Substitutions in an antibody Fv modelled against the UPF0235 protein COY05_03170

The target, from unclassified Candidatus Peregrinibacteria: MTIDKKIIKISIPSSGYLRIKVIPKSQRTEITEILDDKENGPTYKIKIAAPAEKGKANATLIKFLSKELKIQTEKISIISGKTEHLKLVKISA

The starting Fv: VH: QVQLQQPGTELVKPGASVKLSCKASGYTFTKYYMHWVKQRPGQGLEWIGHIKVGNDNTNYNEKFKRMATLTVDKSSSTAYMQLSSLTSEDSAVYYCARGLLPLPGAMAYWGQGTSVTVSS VL: EIQMTQTTSSLSASLGDRVTISCRASQDIRMHVNWYQQKPDGTVKLLIYYAELLGSGVPSRFSGSGSGTDYSLTISNLEQEDIATYFCQQGYELPLTFGGGTKLEIK

In silico complex, binder last:
């Protein structure tokens, strides 16, 4: 019996803003799900292999997005939700 | 679809209290802040305060702290604002408005407002 | 607390015009500006949040811009339904505060 693997890639909206829900204290850093609804649009659920401590999960997220999107880390800013699991992230041109 | 349902009018005597309701539907009530906003006739908007529905944490504009009390009933998905010791200056339209995530200070959806008239 | 100033209290423009409404904060608010439309019947709608992001279901003829203390709302190709009062609001710190409003009339 074959189980299909879902490969989740980030599609950057034309606005340049991403909605990300972080799950800290995970074994691996990975995108696990796209949460979607009519009001909020896509939210990427990302497990983070880092403690929930301020700065550590955020730094790991920025490094992961930099690698995933192939952009420099200074192009990635957490605009809102720095101390919360739901974050608004800006990708600069 | 997100809806916030408020009664249209309330008539109240000076010195009395009123409890305004805001019935929420179409979303997960406990995930969001509910804001309350005052508008006197022909005037601008004043933020009264907000409540984070999931944990009942409140913040008030100092101007309203002694007269306004924000509560929620999670089982009915209803937010409440009690206004006490009303005077004629409290005659206004009062809106409830749901915050946006992850920017809870943005008020994404508004009720139609309740017109409170305080008359002797 | 942060004061939000809309120096233009009323504005008159023609159908099809481009209109810009300005808002100034008493301190740097780091793009935490939201714009609302209040129709004559009292209904209120979020148009723009975080200075430049379009609210749900808002037509693309609405746009926001600015930084620091100076922000603006632009309405291109003005339509009859745009008769309303427009408020800016800062979401940077509590208490949340609104500008005094700009009433838009179409001739």
């Amino acid at each position: 019996m074959t189980i299909d693997k879902k490969i989740i890639k980030i599609s950057i909206p034309s606005s340049g803003y991403l909605r990300i829900k972080v799950i800290p204290k995970s074994q691996r850093t990975e995108i696990t799900e796209i949460l979607d609804d009519k009001e909020n649009g896509p939210t990427y659920k990302i497990k983070i292999a880092a403690p929930a401590e301020k700065g550590k999960a955020n730094a790991t997220l920025i490094k992961f997005l930099s690698k995933e999107l192939k952009i420099q880390t200074e192009k990635i800013s957490i605009i809102s939700g720095k101390t919360e699991h739901l974050k608004l992230v800006k990708i600069s041109a | 679809q997100v809806q916030l349902q408020q009664p249209g009018t309330e008539l109240v005597k000076p010195g009395a209290s009123v409890k305004l309701s805001c019935k929420a539907s179409g979303y997960t009530f406990t995930k969001y802040y509910m804001h309350w906003v005052k508008q006197r006739p022909g005037q601008g908007l004043e933020w009264i305060g907000h409540i984070k529905v999931g944990n009942d944490n409140t913040n008030y504009n100092e101007k309203f702290k002694r007269m306004a009390t924000l509560t929620v009933d999670k089982s009915s998905s209803t937010a409440y604002m009690q206004l006490s010791s009303l005077t004629s200056e409290d005659s206004a339209v009062y809106y409830c408005a749901r915050g946006l995530l992850p920017l809870p200070g943005a008020m994404a959806y508004w009720g139609q407002g309740t017109s409170v008239t305080v008359s002797s | 607390e942060i004061q939000m100033t809309q120096t233009t209290s009323s504005l008159s423009a023609s159908l099809g015009d481009r209109v810009t409404i300005s808002c100034r904060a008493s301190q740097d608010i780091r793009m935490h500006v939201n714009w609302y439309q209040q129709k004559p019947d009292g209904t209120v709608k979020l148009l723009i949040y975080y200075a430049e992001l379009l609210g749900s279901g808002v037509p693309s003829r609405f746009s926001g811009s600015g930084s620091g203390t100076d922000y603006s709302l632009t309405i291109s190709n003005l339509e009859q339904e745009d008769i309303a009062t427009y408020f800016c609001q800062q979401g940077y710190e509590l208490p949340l505060t609104f500008g005094g409003g700009t009433k838009l009339e179409i001739k």

The site comprises the target's strand residues Tyr17, Arg19, Asn40, Ile79, Ser80, Leu86, Lys87, Leu88 and Lys90, with Ser15, Lys38, Glu39, Gly81 and Glu84 in loops. The starting Fv meets it through CDR-H3, which reaches Arg19, Glu39, Ser80 and Leu86 to Leu88, and CDR-L2, which covers Tyr17, Ile79 and Lys90. Binder residues are labelled heavy or light and numbered sequentially along each chain; unlabelled residues belong to the target. All structures and effects on binding are computed, and none has been tested experimentally. Each variant is built on and compared with the baseline, the best design up to that point.

1. With light Y50M and E52A in place, the binder is predicted to fall far short of the baseline. No reliable pose emerges. Light Tyr50 rests against Tyr17 and Ile79, while light Glu52 packs on Tyr17, hydrogen-bonds to it and pairs with Lys90. Methionine lacks the ring and alanine the charge, so either could undermine the CDR-L2 contact.

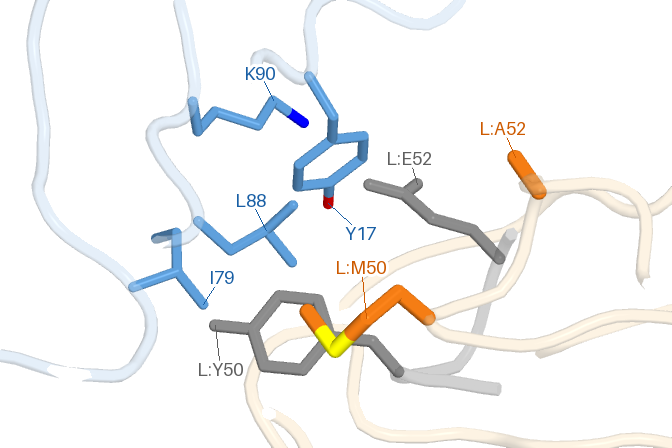
Light Y50M and E52A beside Tyr17, Ile79, Leu88 and Lys90, with old side chains gray, new ones orange and target residues blue. Throughout, dashed lines are the polar contacts of just the one model drawn; a bond that most other predictions lack is treated as absent in the text.

2. Heavy L101P with light Y50H pushes predicted binding upward. Heavy Pro101 keeps the backbone hydrogen bond to Arg19, though it gives up the leucine's contact with Leu86, and light His50 lies against Tyr17 and Ile79 as tyrosine did. Proline may stiffen CDR-H3 in a useful shape, but the two contributions cannot be separated. Both enter the baseline.

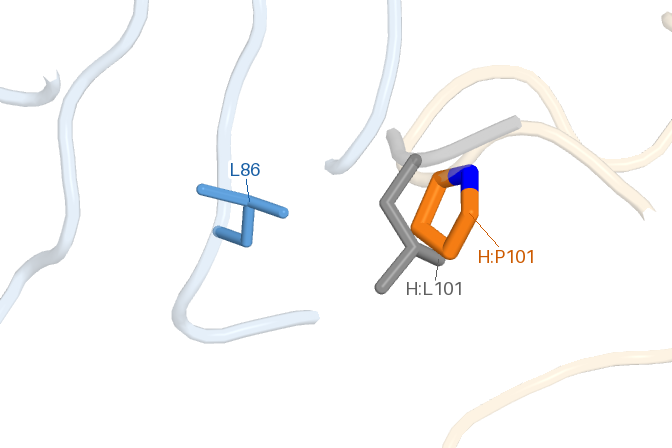
Heavy L101P near Leu86.

3. Regarding the target, the heavy P101G and P102D variant is modelled as a far worse binder than the baseline. Its position on the target is uncertain. The two prolines make backbone hydrogen bonds to Arg19 and Ser80, and heavy Pro102 also nestles against Ser80, Leu86, Lys87 and Leu88. Replacing both probably loosens the loop while putting a charge against the leucines.

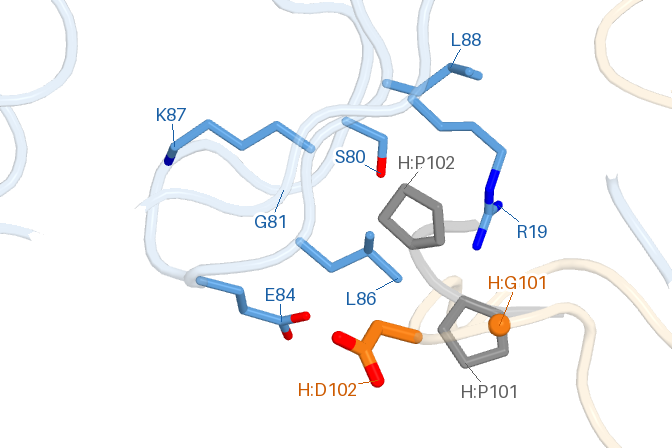
Heavy P101G and P102D, overlaid on the earlier design's pose, with Arg19, Ser80 and Leu86 to Leu88.

4. In the light Y49W and L53I variant, the predicted association with the target is weaker than in the baseline. At framework position 49, tryptophan reaches Leu88 where tyrosine made no lasting contact, and light Ile53 retains the packing on Tyr17. The contacts do not explain the decline, but they show that added contact need not be a gain.

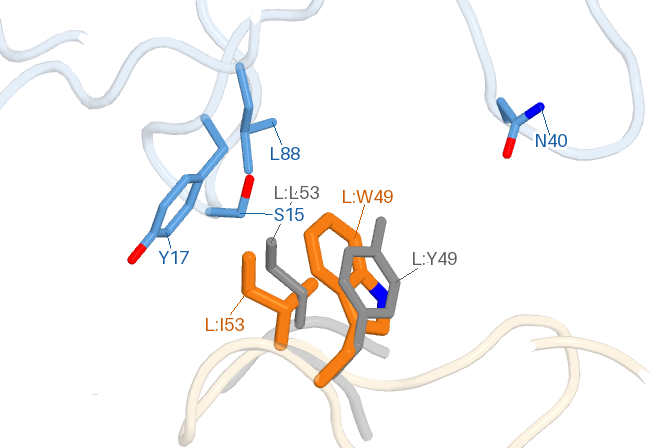
Light Y49W and L53I with Ser15, Tyr17, Asn40 and Leu88.

5. With heavy L100Y and P102D in place, the binder is expected to underperform the baseline by a wide margin. Heavy Tyr100 packs on Asn40, which the leucine only grazed. Heavy Asp102 gains a salt bridge to Arg19 and still bonds to Ser80, but of the proline's packing only Leu86 remains, and heavy Pro101 loses its bond to Arg19. The new ion pair seems a poor exchange for that fit.

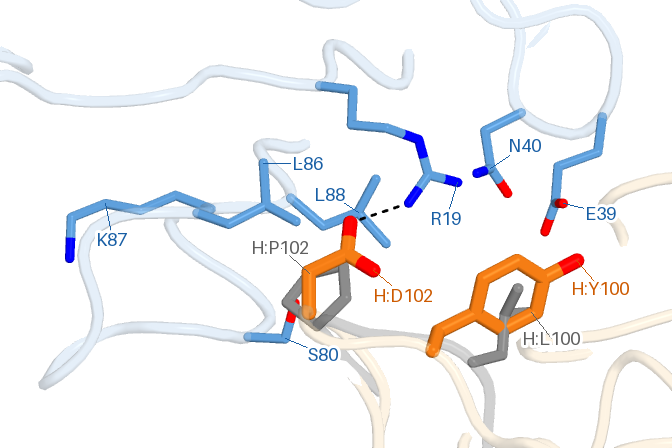
Heavy L100Y and P102D with Arg19, Glu39, Asn40, Ser80 and Leu86 to Leu88.

6. Heavy L100P with P102W pushes predicted binding downward. Heavy Pro100 makes no steady contact, and heavy Trp102, though still bonded to Ser80, lies against Arg19 and Asn40 instead of Leu86 to Leu88. Heavy Pro101 gains Leu86 but loses its Arg19 bond, and heavy Leu103 leaves Ser80. The indole may be too large for the proline's niche.

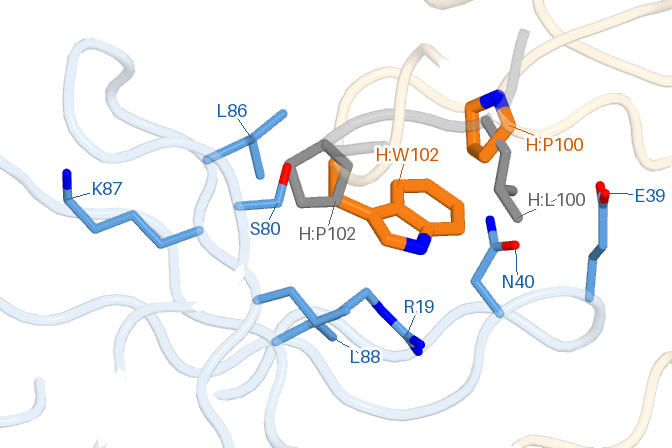
Heavy L100P and P102W with Arg19, Glu39, Asn40, Ser80 and Leu86 to Leu88.

7. The light H32V and E52F variant is predicted to be a much poorer binder than the baseline. It has no dependable pose. Light His32, in CDR-L1, only brushes Ile79, so the likelier cause is the loss of light Glu52: phenylalanine can neither hydrogen-bond to Tyr17 nor balance the charge of Lys90.

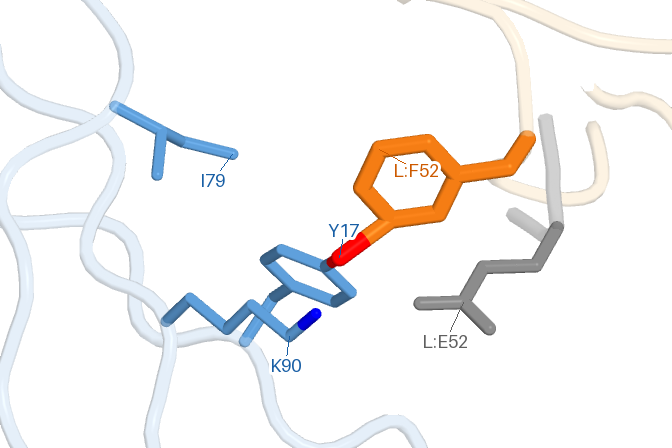
Light E52F with Tyr17, Ile79 and Lys90.

8. In the heavy K31S and A106V variant, the modelled association is stronger than in the baseline. Neither position, in CDR-H1 and CDR-H3 respectively, holds a steady target contact before or after. Any benefit is presumably indirect, perhaps through loop support or altered charge. Both substitutions are carried forward.

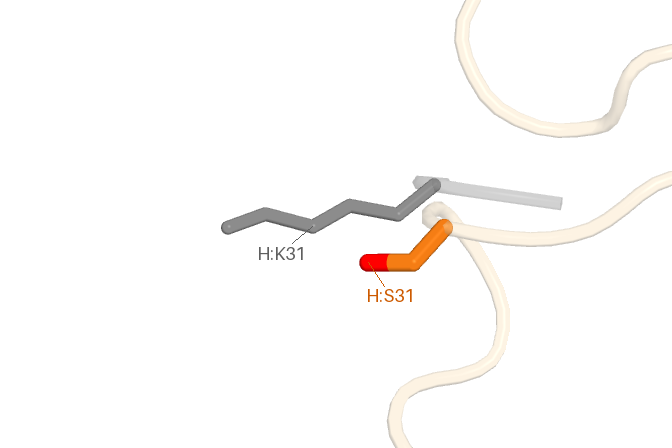
Heavy K31S, with no target residue close enough to be drawn.

9. With heavy L100V, P101D and Y109D in place, the binder is predicted to trail far behind the baseline. Heavy Asp101 no longer bonds to Arg19 and sits close to the like-charged Glu84. Heavy Asp109 abandons the tyrosine's packing on Glu39, and heavy Val100 loses the leucine's faint contacts. Repulsion and lost contact plausibly add together.

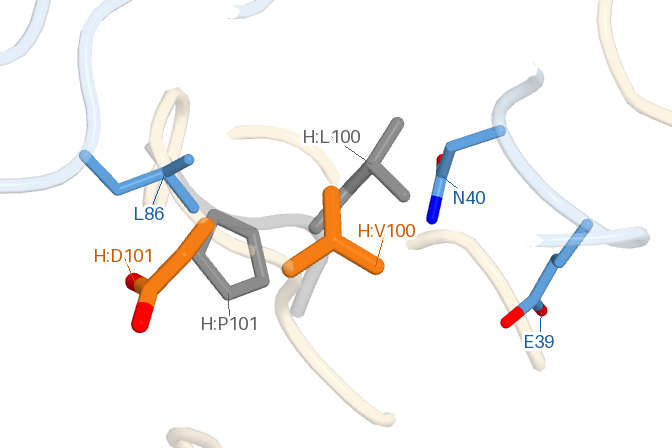
Heavy L100V and P101D with Glu39, Asn40 and Leu86.

10. Heavy R98A with Y109S lowers predicted binding. Heavy Arg98 forms a salt bridge with Glu39 and heavy Tyr109 packs against the same residue, whereas neither small replacement stays in touch with the target. This suggests that holding Glu39 matters, without showing which partner matters more.

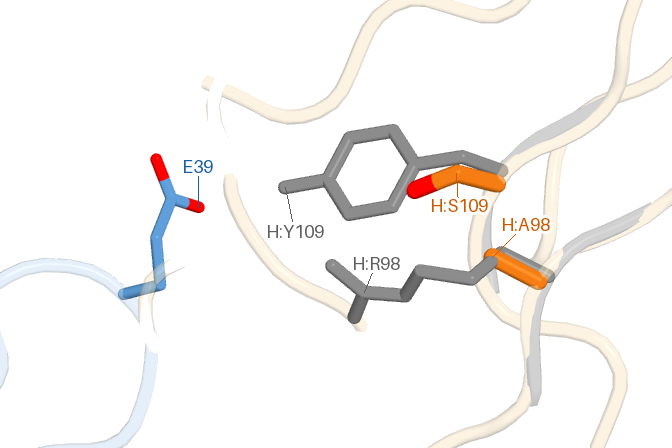
Heavy R98A and Y109S with Glu39.

11. The heavy L100K and light Y92K variant is computed to be a better binder than the baseline. Where leucine hardly met Glu39 and Asn40, heavy Lys100 forms a salt bridge with the first and a hydrogen bond with the second. A long, positive side chain suits this polar corner and is the likelier source of the gain, since light position 92, in CDR-L3, has no steady contact in either form. Both lysines are retained.

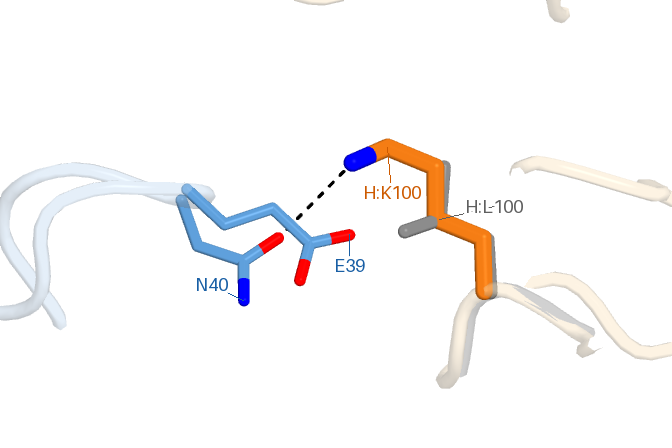
Heavy L100K with Glu39 and Asn40.

12. In the heavy P102F and light E52W variant, the predicted association is far weaker than in the baseline. The model finds no convincing pose. Bulky rings replace both the compact proline against Leu86 to Leu88 and the glutamate linking Tyr17 and Lys90, so both contact loops are probably disturbed.

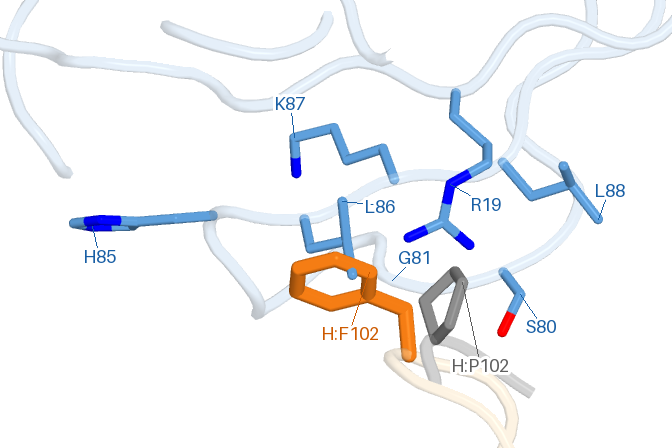
Heavy P102F, overlaid on the earlier design's pose, with Arg19, Ser80 and Leu86 to Leu88.

13. With heavy P102D and Y109I in place, the binder is expected to perform far below the baseline. Heavy Asp102 again pairs with Arg19 and keeps Ser80 and Leu86 while losing Lys87 and Leu88. Heavy Pro101 loses its Arg19 bond, heavy Lys100 leaves Glu39 and approaches the like-charged Arg19, and heavy Ile109 scarcely reaches Glu39. One new salt bridge apparently comes at the expense of the surrounding network.

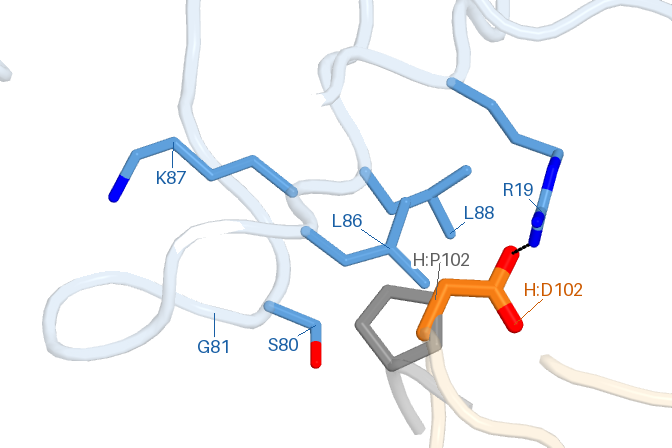
Heavy P102D with Arg19, Ser80, Gly81 and Leu86 to Leu88.

14. Heavy R98Y with P102R pushes predicted binding sharply downward. No pose can be assigned with confidence. Tyrosine cannot reproduce the salt bridge of heavy Arg98 with Glu39, and a long, charged arginine seems ill suited to the proline's place against Leu86, Lys87 and Leu88.

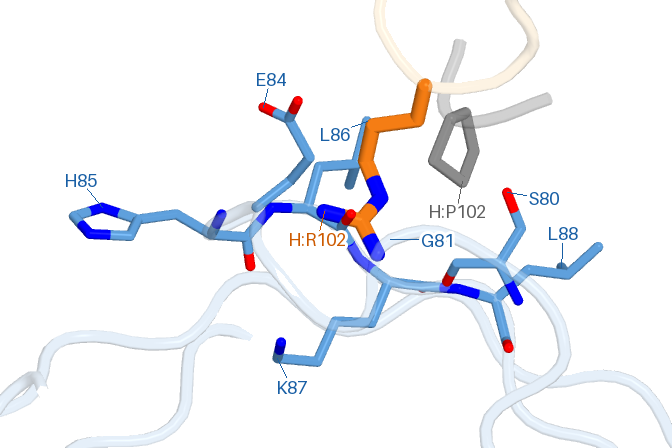
Heavy P102R, overlaid on the earlier design's pose, with Ser80, Glu84 and Leu86 to Leu88.

15. The heavy P101K and Y109N variant is modelled as a worse binder than the baseline. Heavy Lys101 preserves the backbone bond to Arg19 and adds packing on Leu86, but heavy Asn109 only skims Glu39. Loss of the aromatic ring, of the proline's rigidity, or of both may outweigh the added contact.

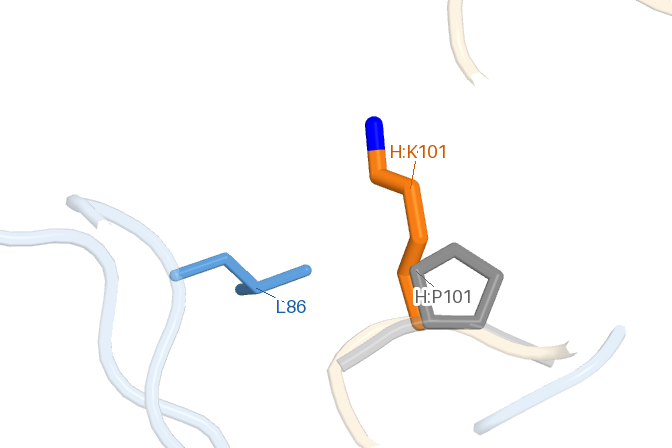
Heavy P101K near Leu86.

16. In the light H50E and L53M variant, the computed association is much weaker than in the baseline. Light Glu50 loses Tyr17 and retains only a trace of contact with Ile79, and light Glu52 stops packing on Tyr17. Light Met53 keeps Tyr17 and extends to Ser15. A carboxylate is probably a poor substitute for a ring on this largely nonpolar patch.

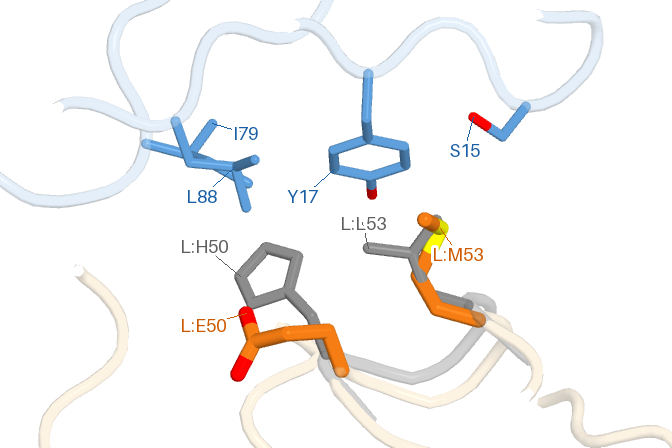
Light H50E and L53M with Ser15, Tyr17, Ile79 and Leu88.

17. With heavy G105L, heavy Y109F and light L96A in place, the binder is predicted to outbind the baseline. Heavy Phe109 still packs on Glu39, suggesting that the hydroxyl is dispensable. The other two positions have no steady target contact before or after, yet heavy Lys52, in CDR-H2, gains a salt bridge to Glu84. A small rearrangement of the loops may be responsible, although no single substitution can be credited. All three are kept.

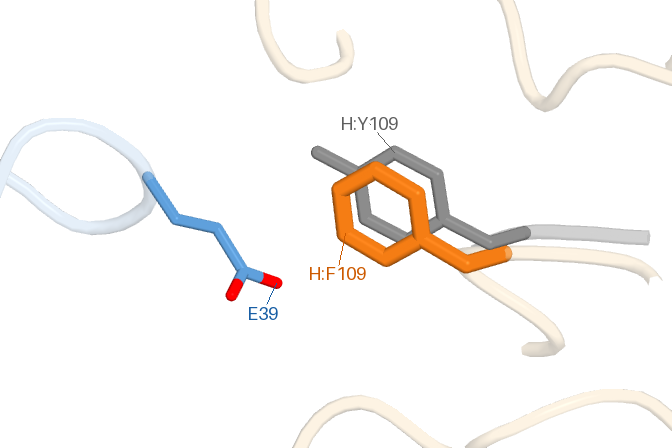
Heavy Y109F with Glu39.

18. Heavy L103F with light H50Y moves predicted binding downward. Heavy Phe103 adds Ile79 to the leucine's contacts with Ser80 and Leu88, heavy Pro102 gains Gly81, and light Tyr50 covers Tyr17 and Ile79 as histidine does. The contacts give no clear cause, though two larger rings may crowd each other at Ile79.

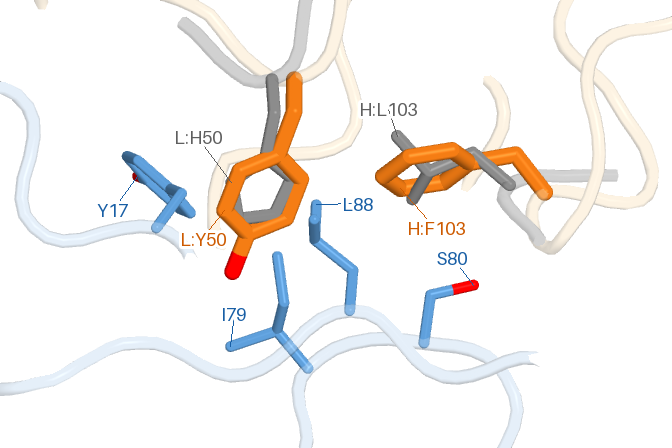
Heavy L103F and light H50Y with Tyr17, Ile79, Ser80 and Leu88.

The best design overall is variant 17, which carries heavy K31S, L100K, L101P, G105L, A106V and Y109F with light Y50H, Y92K and L96A. It is predicted to bind far better than the starting Fv, and its interface is modelled with confidence.

Its sequence: VH: QVQLQQPGTELVKPGASVKLSCKASGYTFTSYYMHWVKQRPGQGLEWIGHIKVGNDNTNYNEKFKRMATLTVDKSSSTAYMQLSSLTSEDSAVYYCARGKPPLPLVMAFWGQGTSVTVSS VL: EIQMTQTTSSLSASLGDRVTISCRASQDIRMHVNWYQQKPDGTVKLLIYHAELLGSGVPSRFSGSGSGTDYSLTISNLEQEDIATYFCQQGKELPATFGGGTKLEIK

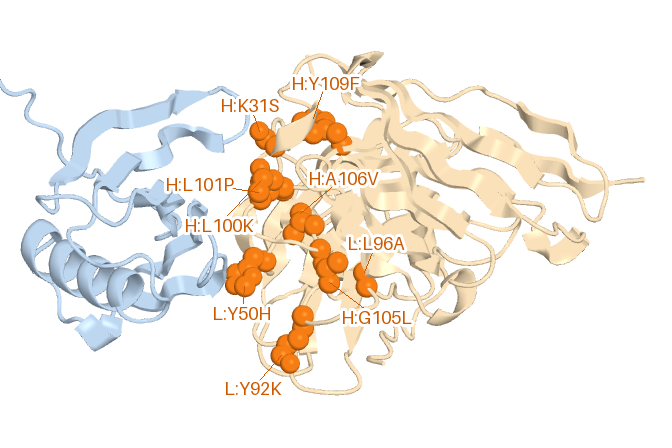
The final complex, with the target pale blue, the binder pale orange and side chains that differ from the start as orange spheres.

Because every variant combines substitutions, the preferences of individual positions remain inferences. At the centre of the site, the predictions favor a compact, rigid CDR-H3 tip: heavy Pro101 and Pro102 make backbone hydrogen bonds to Arg19 and Ser80 and, with heavy Leu103, cover Leu86 to Leu88. Around Glu39 they favor positive side chains at heavy 98 and 100, the latter also bonding to Asn40, and an aromatic ring at heavy 109; light Ser56 adds packing there in the final design. Heavy Lys52 supplies a further positive partner for Glu84. Over Tyr17 and Ile79 they favor a ring at light 50, histidine in the best design, flanked by light Leu53 and by light Glu52, whose carboxylate serves both Tyr17 and Lys90.

The predictions disfavor every variant that replaces heavy Pro102 or light Glu52, removes heavy Arg98 or takes the ring from heavy 109. They also argue against acidic residues at heavy 101, near Glu84, and at light 50, and against adding bulk or a salt bridge at the cost of the existing backbone bonds and close packing.